Designing a minibinder against a Corynebacterium DUF4411 family protein

A phenylalanine near the end of a target helix is the landmark of this site, with leucine, valine and arginine side chains from the binder gathered around it. The target is a DUF4411 family protein from Corynebacterium, and the site also takes in a tryptophan and a cluster of acidic residues. The binder, a helical miniprotein of 75 residues, meets it with helices 1 and 3.

Target sequence: MTRYFIDSNIVINAVRVYPRDVFPSYWDSFENFVTAKTFFFHDTVQEELERRQDFVSEWFQDFVPHDQILHVNNAEVESYRLLSTWVAFEREPQFEEAAIQEFLNDAADSWLVASAHARELSIITDEKSQPRRVNRVKLPDAAAALGVHCSTYLDFLRSQGICY

Starting binder sequence: SEPLRARIKWKLSVIRDLLKELEDPDAFMRELRRLERAAADPNVDLEELSKQVMKLMMEVVPEVRKARRERAARA

Predicted complex (target, then binder):
Amino acid sequence: MTRYFIDSNIVINAVRVYPRDVFPSYWDSFENFVTAKTFFFHDTVQEELERRQDFVSEWFQDFVPHDQILHVNNAEVESYRLLSTWVAFEREPQFEEAAIQEFLNDAADSWLVASAHARELSIITDEKSQPRRVNRVKLPDAAAALGVHCSTYLDFLRSQGICY
Amino acid sequence: SEPLRARIKWKLSVIRDLLKELEDPDAFMRELRRLERAAADPNVDLEELSKQVMKLMMEVVPEVRKARRERAARA
């Protein structure tokens, strides 16, 4: 059974696009994957979502079980080293320094990719690959550099045969 | 918070490895050791420390890029 880290924007956009009063089955299935231990959240994603003063933060605090929030640990250090080396020195074309700084400055994306690599998780993100872009690191490109699989939420739903 | 302290310490270990690639790392090494001592201090402002660690990282990156280019040219 494939396990997935959830990119913050999956939750943020779901609240905006699929409000529960109109799309209750969307939320029921999403929440079922969390409780079925298919969907996980990195602690940097928790930090990002919980800083919000809105329904996203309330939902995360009220619903997501503690055992579905995974914390940075020593096993991830080599993965983070590999990712840092790729973004700063190995990627062609080279990233601009501002893009490297933005990606490594404790942003959830860098830790999400490193942790997914170390834990053998996939990532659900709707972010688009831009393999030639130098002024911003795209999450699926960073994931691909470490061999971490990414799926859009739509592709995940199709893989599970889910219809609303 | 302890998760942030752990992430800081891991970034410091990455910087330490990068400094091994430089011919003259001394000034960077002095700053790195200062930041490592600060990361061990239970009373440190971790958010401010994180900013200082990132500043050091971004000062080191262009020097490592230069060192790597020079080694590639010799190979």

Every structure and binding outcome here comes from prediction, and nothing has been measured. Each candidate carries substitutions in the parent, meaning the best binder up to that point.

1. Arg7 to Gln with Asp17 to Ser, both in helix 1, is predicted to weaken binding greatly. In the parent, Arg7 forms salt bridges with the target's Asp43, Glu47 and Asp106, while Asp17 pairs with the target's Arg81. The candidate cannot be placed with confidence. Lost charge pairing is the likely cause, though the two substitutions cannot be weighed separately.

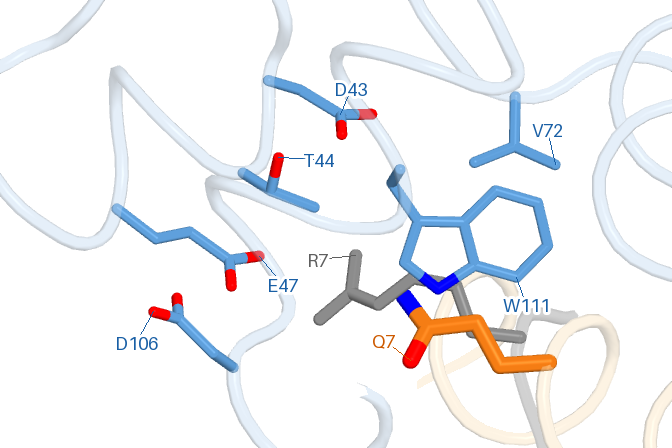
Binder Arg7 (gray) to Gln (orange), with target residues including Asp43, Glu47 and Asp106 in blue. The close-ups each come from a single predicted structure, whose polar contacts are dashed; the text goes by what most predictions agree on, which may be fewer bonds.

2. With Pro3 to His and Met54 to Thr, the candidate underperforms badly in silico. Pro3 only grazes the target, whereas His3 rests against its Asp43 and hydrogen bonds to its His71. In helix 3, Met54 lies across the target's Gln101, Leu104 and Asn105; threonine gains a hydrogen bond to Asn105 but loses Leu104. The new polar contacts may be a poor exchange for hydrophobic packing.

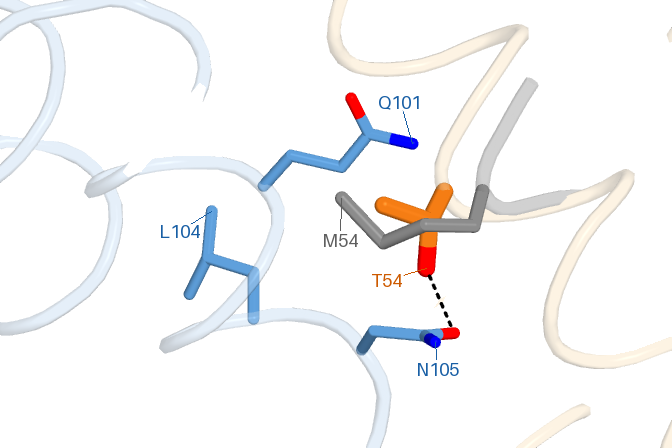
Binder Met54 to Thr, beside target Gln101, Leu104 and Asn105.

3. Pairing Asp17 to Ser with Val61 to Ala sharply weakens predicted binding. Serine lacks the charge that engages the target's Arg81, and alanine trims a helix 3 side chain that touches the target's Ala88 and Phe89. No reliable pose emerges, perhaps because both helices lose some grip at once.

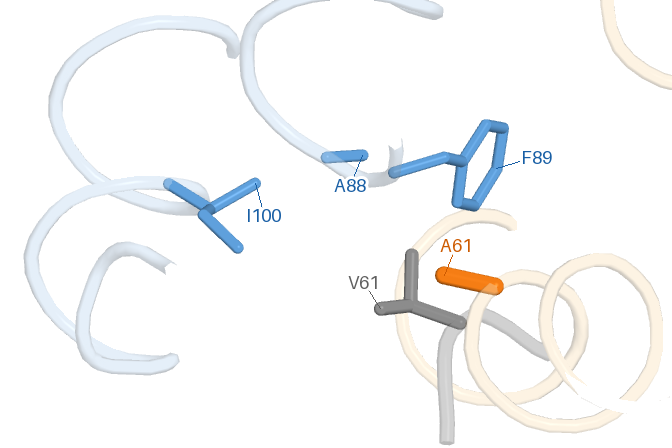
Binder Val61 to Ala, near target Ala88, Phe89 and Ile100.

4. Arg65 to Asn and Arg68 to Asp together underperform by a wide margin in silico. Both arginines lean on the target's Phe89, and Arg65 also hydrogen bonds to the target backbone at Ala88 and Phe95. The candidate's placement is uncertain, but short polar side chains probably can neither cover the ring nor reach that backbone.

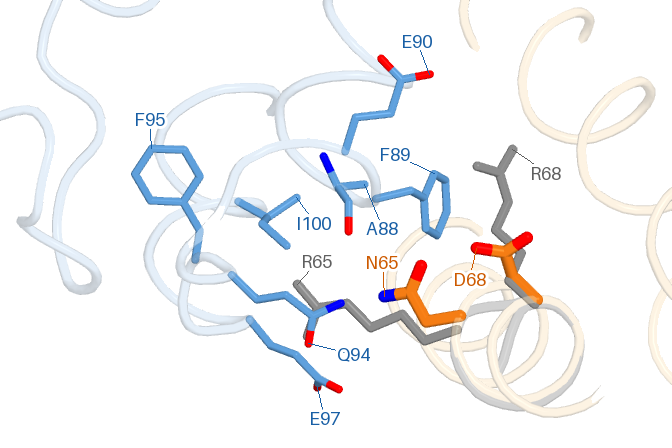
Binder Arg65 to Asn and Arg68 to Asp, laid onto the parent's pose, near target Ala88, Phe89 and Phe95.

5. Val64 to Phe, alone, is predicted to weaken binding severely. Either side chain contacts the target's Phe89, so the local contacts do not explain the result. Far away, binder Arg7 loses its packing against target Asp106, and binder Trp10 against target Asn74, hinting that the added bulk shifts the whole binder.

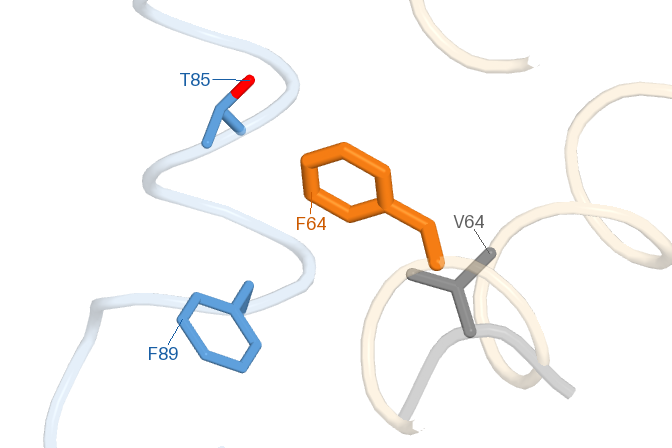
Binder Val64 to Phe, next to target Thr85 and Phe89.

6. The candidate carrying Arg7 to Lys and Val14 to Lys greatly underperforms in silico. The binder adopts another pose: Lys7 is out of the acidic cluster and merely brushes the target's Glu97, while Lys14 finds no lasting partner in place of valine's contacts with target Tyr80 and Arg81. Lysine may not reproduce arginine's spread of hydrogen bonds, or a positive charge beside Arg81 may be repelled.

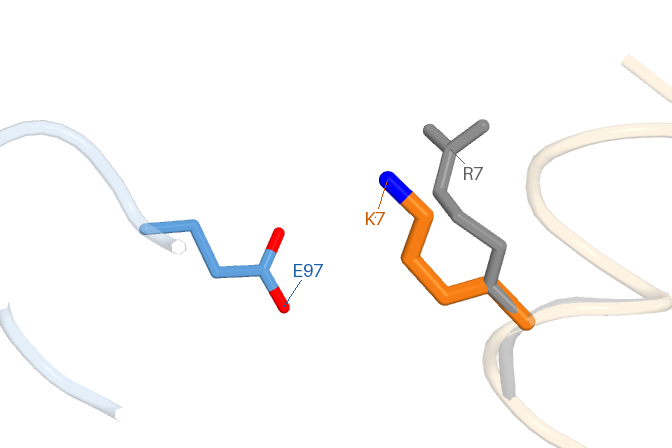
Binder Arg7 to Lys, with the parent laid onto the new pose and target Glu97 drawn.

7. Trp10 to Phe is predicted to strengthen binding, and this candidate becomes the parent. Both rings sit against the target's Val72, Asn73, Asn74, Val77 and Trp111. The smaller one may fit more comfortably, but the unchanged contacts leave the reason open.

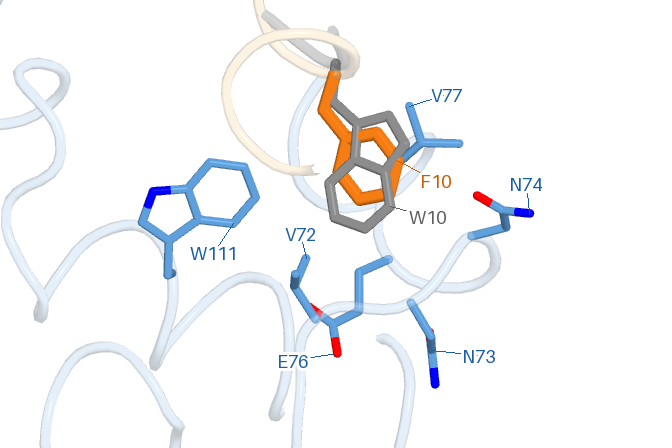
Binder Trp10 to Phe, among target Val72, Asn73, Asn74, Val77 and Trp111.

8. Lys11 to Ser underperforms heavily in silico. The lysine runs along the target's Tyr80, hydrogen bonds to its backbone at Leu104 and forms a salt bridge with its Asp106. Serine hardly reaches the surface. As the only substitution, it points to a need for lysine's length, its charge or both.

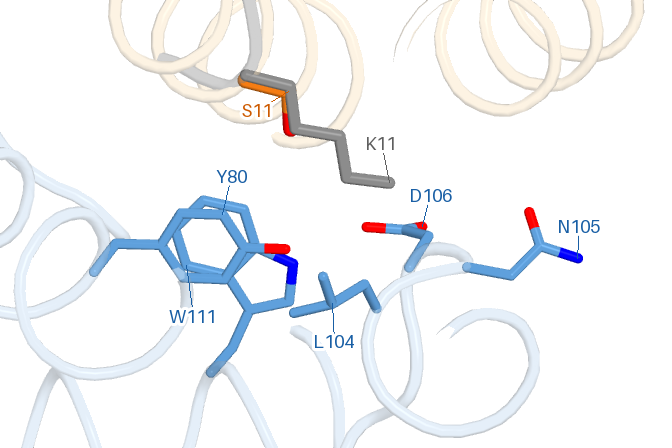
Binder Lys11 to Ser, facing target Tyr80, Leu104 and Asp106.

9. Phe10 to Ala combined with Val61 to Phe outperforms in silico, and both pass into the new parent. Ala10 keeps only the target's Val77 and Trp111. Phe61 retains target Ala88 and Phe89 and extends to Ile100 and Leu104, while binder Arg65 trades its backbone hydrogen bond at target Phe95 for a salt bridge with Glu97. Broader hydrophobic packing plausibly helps, although either substitution could account for the gain.

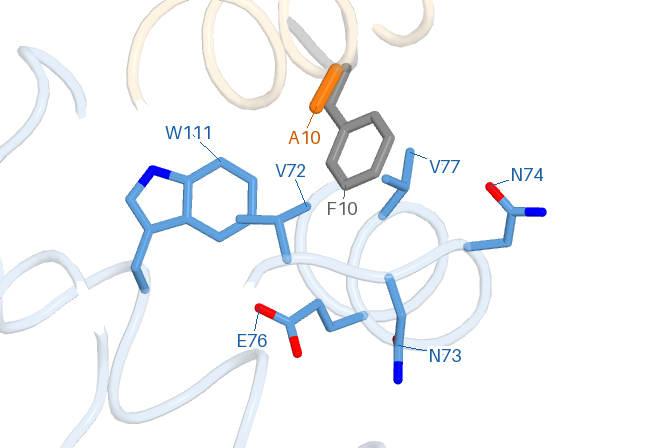
Binder Phe10 to Ala, with target Val72, Asn73, Asn74, Val77 and Trp111.

10. Predicted binding weakens with Arg7 to Leu and Val14 to Gln. Leu7 settles against the target's Tyr80, Ala107 and Trp111, giving up the salt bridges to the acidic cluster. Gln14 only skims the target's Arg81, where valine makes firm contact. The new nonpolar packing apparently does not make up for these losses.

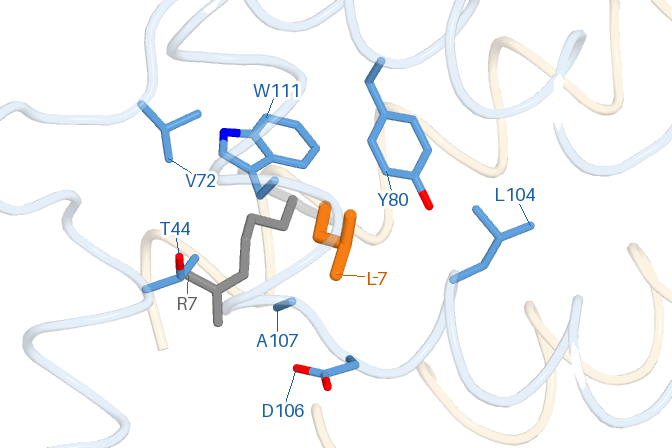
Binder Arg7 to Leu, near target Tyr80, Asp106, Ala107 and Trp111.

11. Leu18 to Trp, together with the reversal Phe61 to Val, is predicted to strengthen binding, and the candidate takes over as parent. Leu18 touches only the target's Phe89; tryptophan spreads over Ser84, Thr85, Ala88 and Phe89 and hydrogen bonds to Thr85. Val61 retreats to Phe89 alone, but binder Met57 now meets target Leu104, and binder Arg65 swaps its salt bridge for the Phe95 backbone again. The indole, a broad surface with a hydrogen bond donor, seems suited to this partly polar patch, though it is not tested alone.

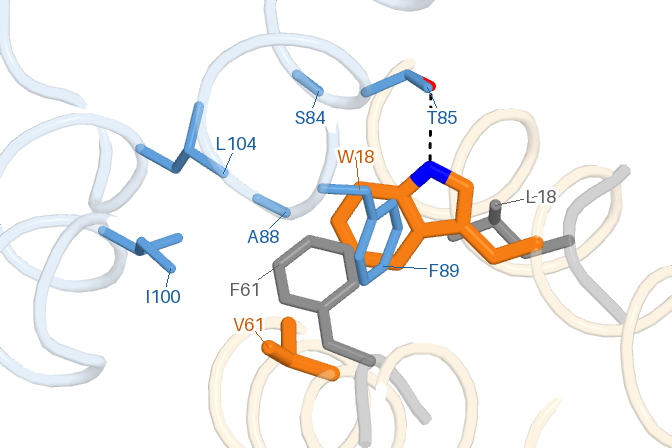
Binder Leu18 to Trp and Phe61 to Val, with target Ser84, Thr85, Ala88, Phe89, Ile100 and Leu104.

12. Leu4 to Asn with Ala10 to Met roughly matches the parent in silico, and neither is kept. Binder position 4 stays at the fringe of the interface. Methionine adds the target's Val72, Glu76 and Tyr80 to alanine's contacts, so extra packing here appears to bring little.

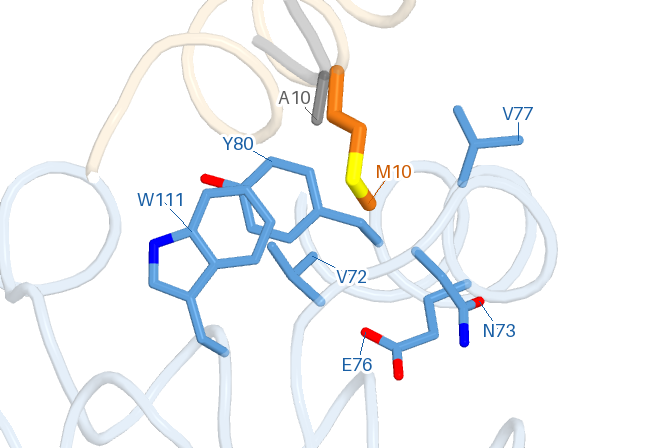
Binder Ala10 to Met, among target Val72, Glu76, Val77, Tyr80 and Trp111.

13. Val14 to Tyr plus Arg65 to His is predicted to weaken binding greatly. Tyr14 has the same target neighbours as valine: Tyr80, Arg81 and Ser84. His65 keeps the hydrogen bond to the target backbone at Ala88 but loses that at Phe95. Binder Lys11 also lets go of target Tyr80 and Leu104, and binder Trp18 loses its packing against target Thr85. Crowding by tyrosine and the shorter reach of histidine are both plausible causes.

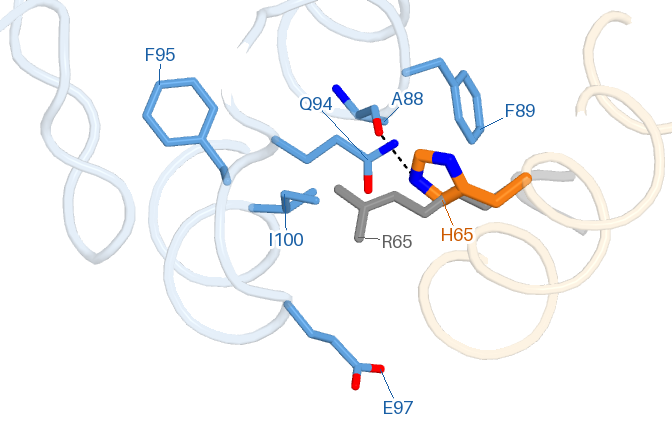
Binder Arg65 to His, beside target Ala88, Phe89, Gln94 and Phe95.

14. With Ala10 to Leu and Lys11 to Tyr, the candidate underperforms in silico. Leucine adds contact with the target's Tyr80 and Arg81. Tyr11 hydrogen bonds to target Tyr80 and still reaches the Leu104 backbone, but cannot form the salt bridge with Asp106. That missing charge may matter, as may the packing lost by binder Arg7, Val14 and Trp18.

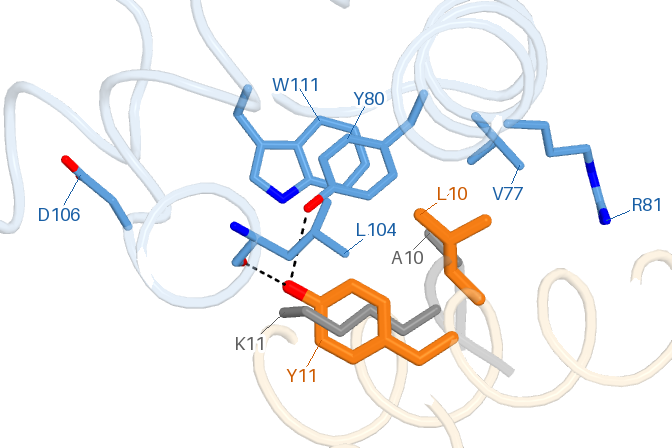
Binder Ala10 to Leu and Lys11 to Tyr, with target Tyr80, Arg81, Leu104 and Asp106.

15. Arg33 to Glu and Ala40 to Asn leave predicted binding about level, and the parent stays. Both lie in helix 2 and make no persistent contact with the target before or after, which probably explains why even a charge reversal is tolerated.

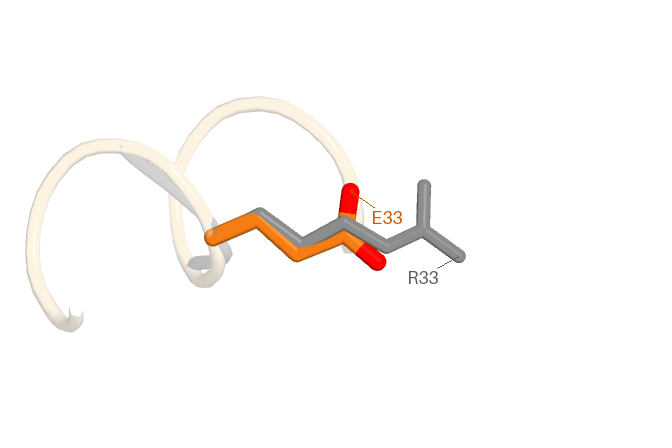
Binder Arg33 to Glu, with no target residue near enough to draw.

16. Ser13 to Met with Met58 to Val performs on a par with the parent in silico and is not carried forward. Position 13 exchanges a hydrogen bond to the target's Arg81 for packing against its Val77. Val58 keeps target Gln101 but loses Glu97 and Ile100. Either these contacts matter little, or the gain and losses cancel.

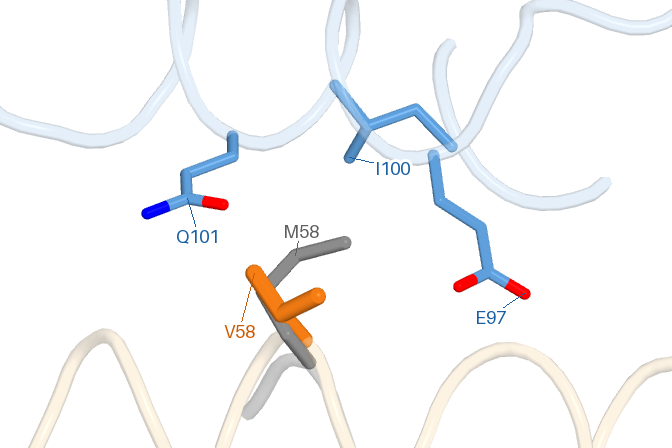
Binder Met58 to Val, next to target Glu97, Ile100 and Gln101.

The best design overall is candidate 11, which differs from the start by Trp10 to Ala and Leu18 to Trp. It far outperforms the start in silico, and its interface is predicted with confidence.

Final binder sequence: SEPLRARIKAKLSVIRDWLKELEDPDAFMRELRRLERAAADPNVDLEELSKQVMKLMMEVVPEVRKARRERAARA

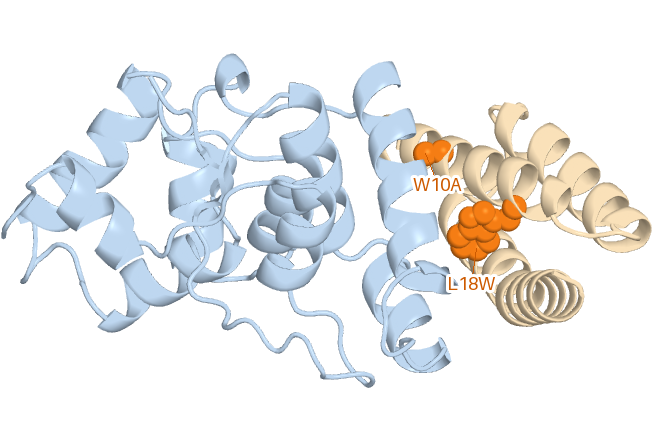
The final complex, with the target pale blue, the binder pale orange, and binder Ala10 and Trp18 as orange spheres.

The predictions favor a binder that holds both the target's acidic cluster and the surface around its Phe89. At the acidic end they favor long, positive side chains: Arg7 against target Asp43, Glu47 and Asp106, and Lys11 running past target Tyr80 to Asp106. Around Phe89 the preferred binder arrangement is a broad aromatic at 18, valines at 61 and 64, and arginines at 65 and 68, with Arg65 reaching the target backbone. Between these ends, binder Val14, Asp17 and Met54 seem worth keeping, although, as with the arginines, the evidence comes only from paired substitutions.

Binder position 10 does not need a large ring, and positions 4, 13, 33, 40 and 58 appear tolerant of the changes tried. The predictions argue against shortening Lys11, placing phenylalanine at 64, or giving up the interface's charged side chains, even in return for new contacts.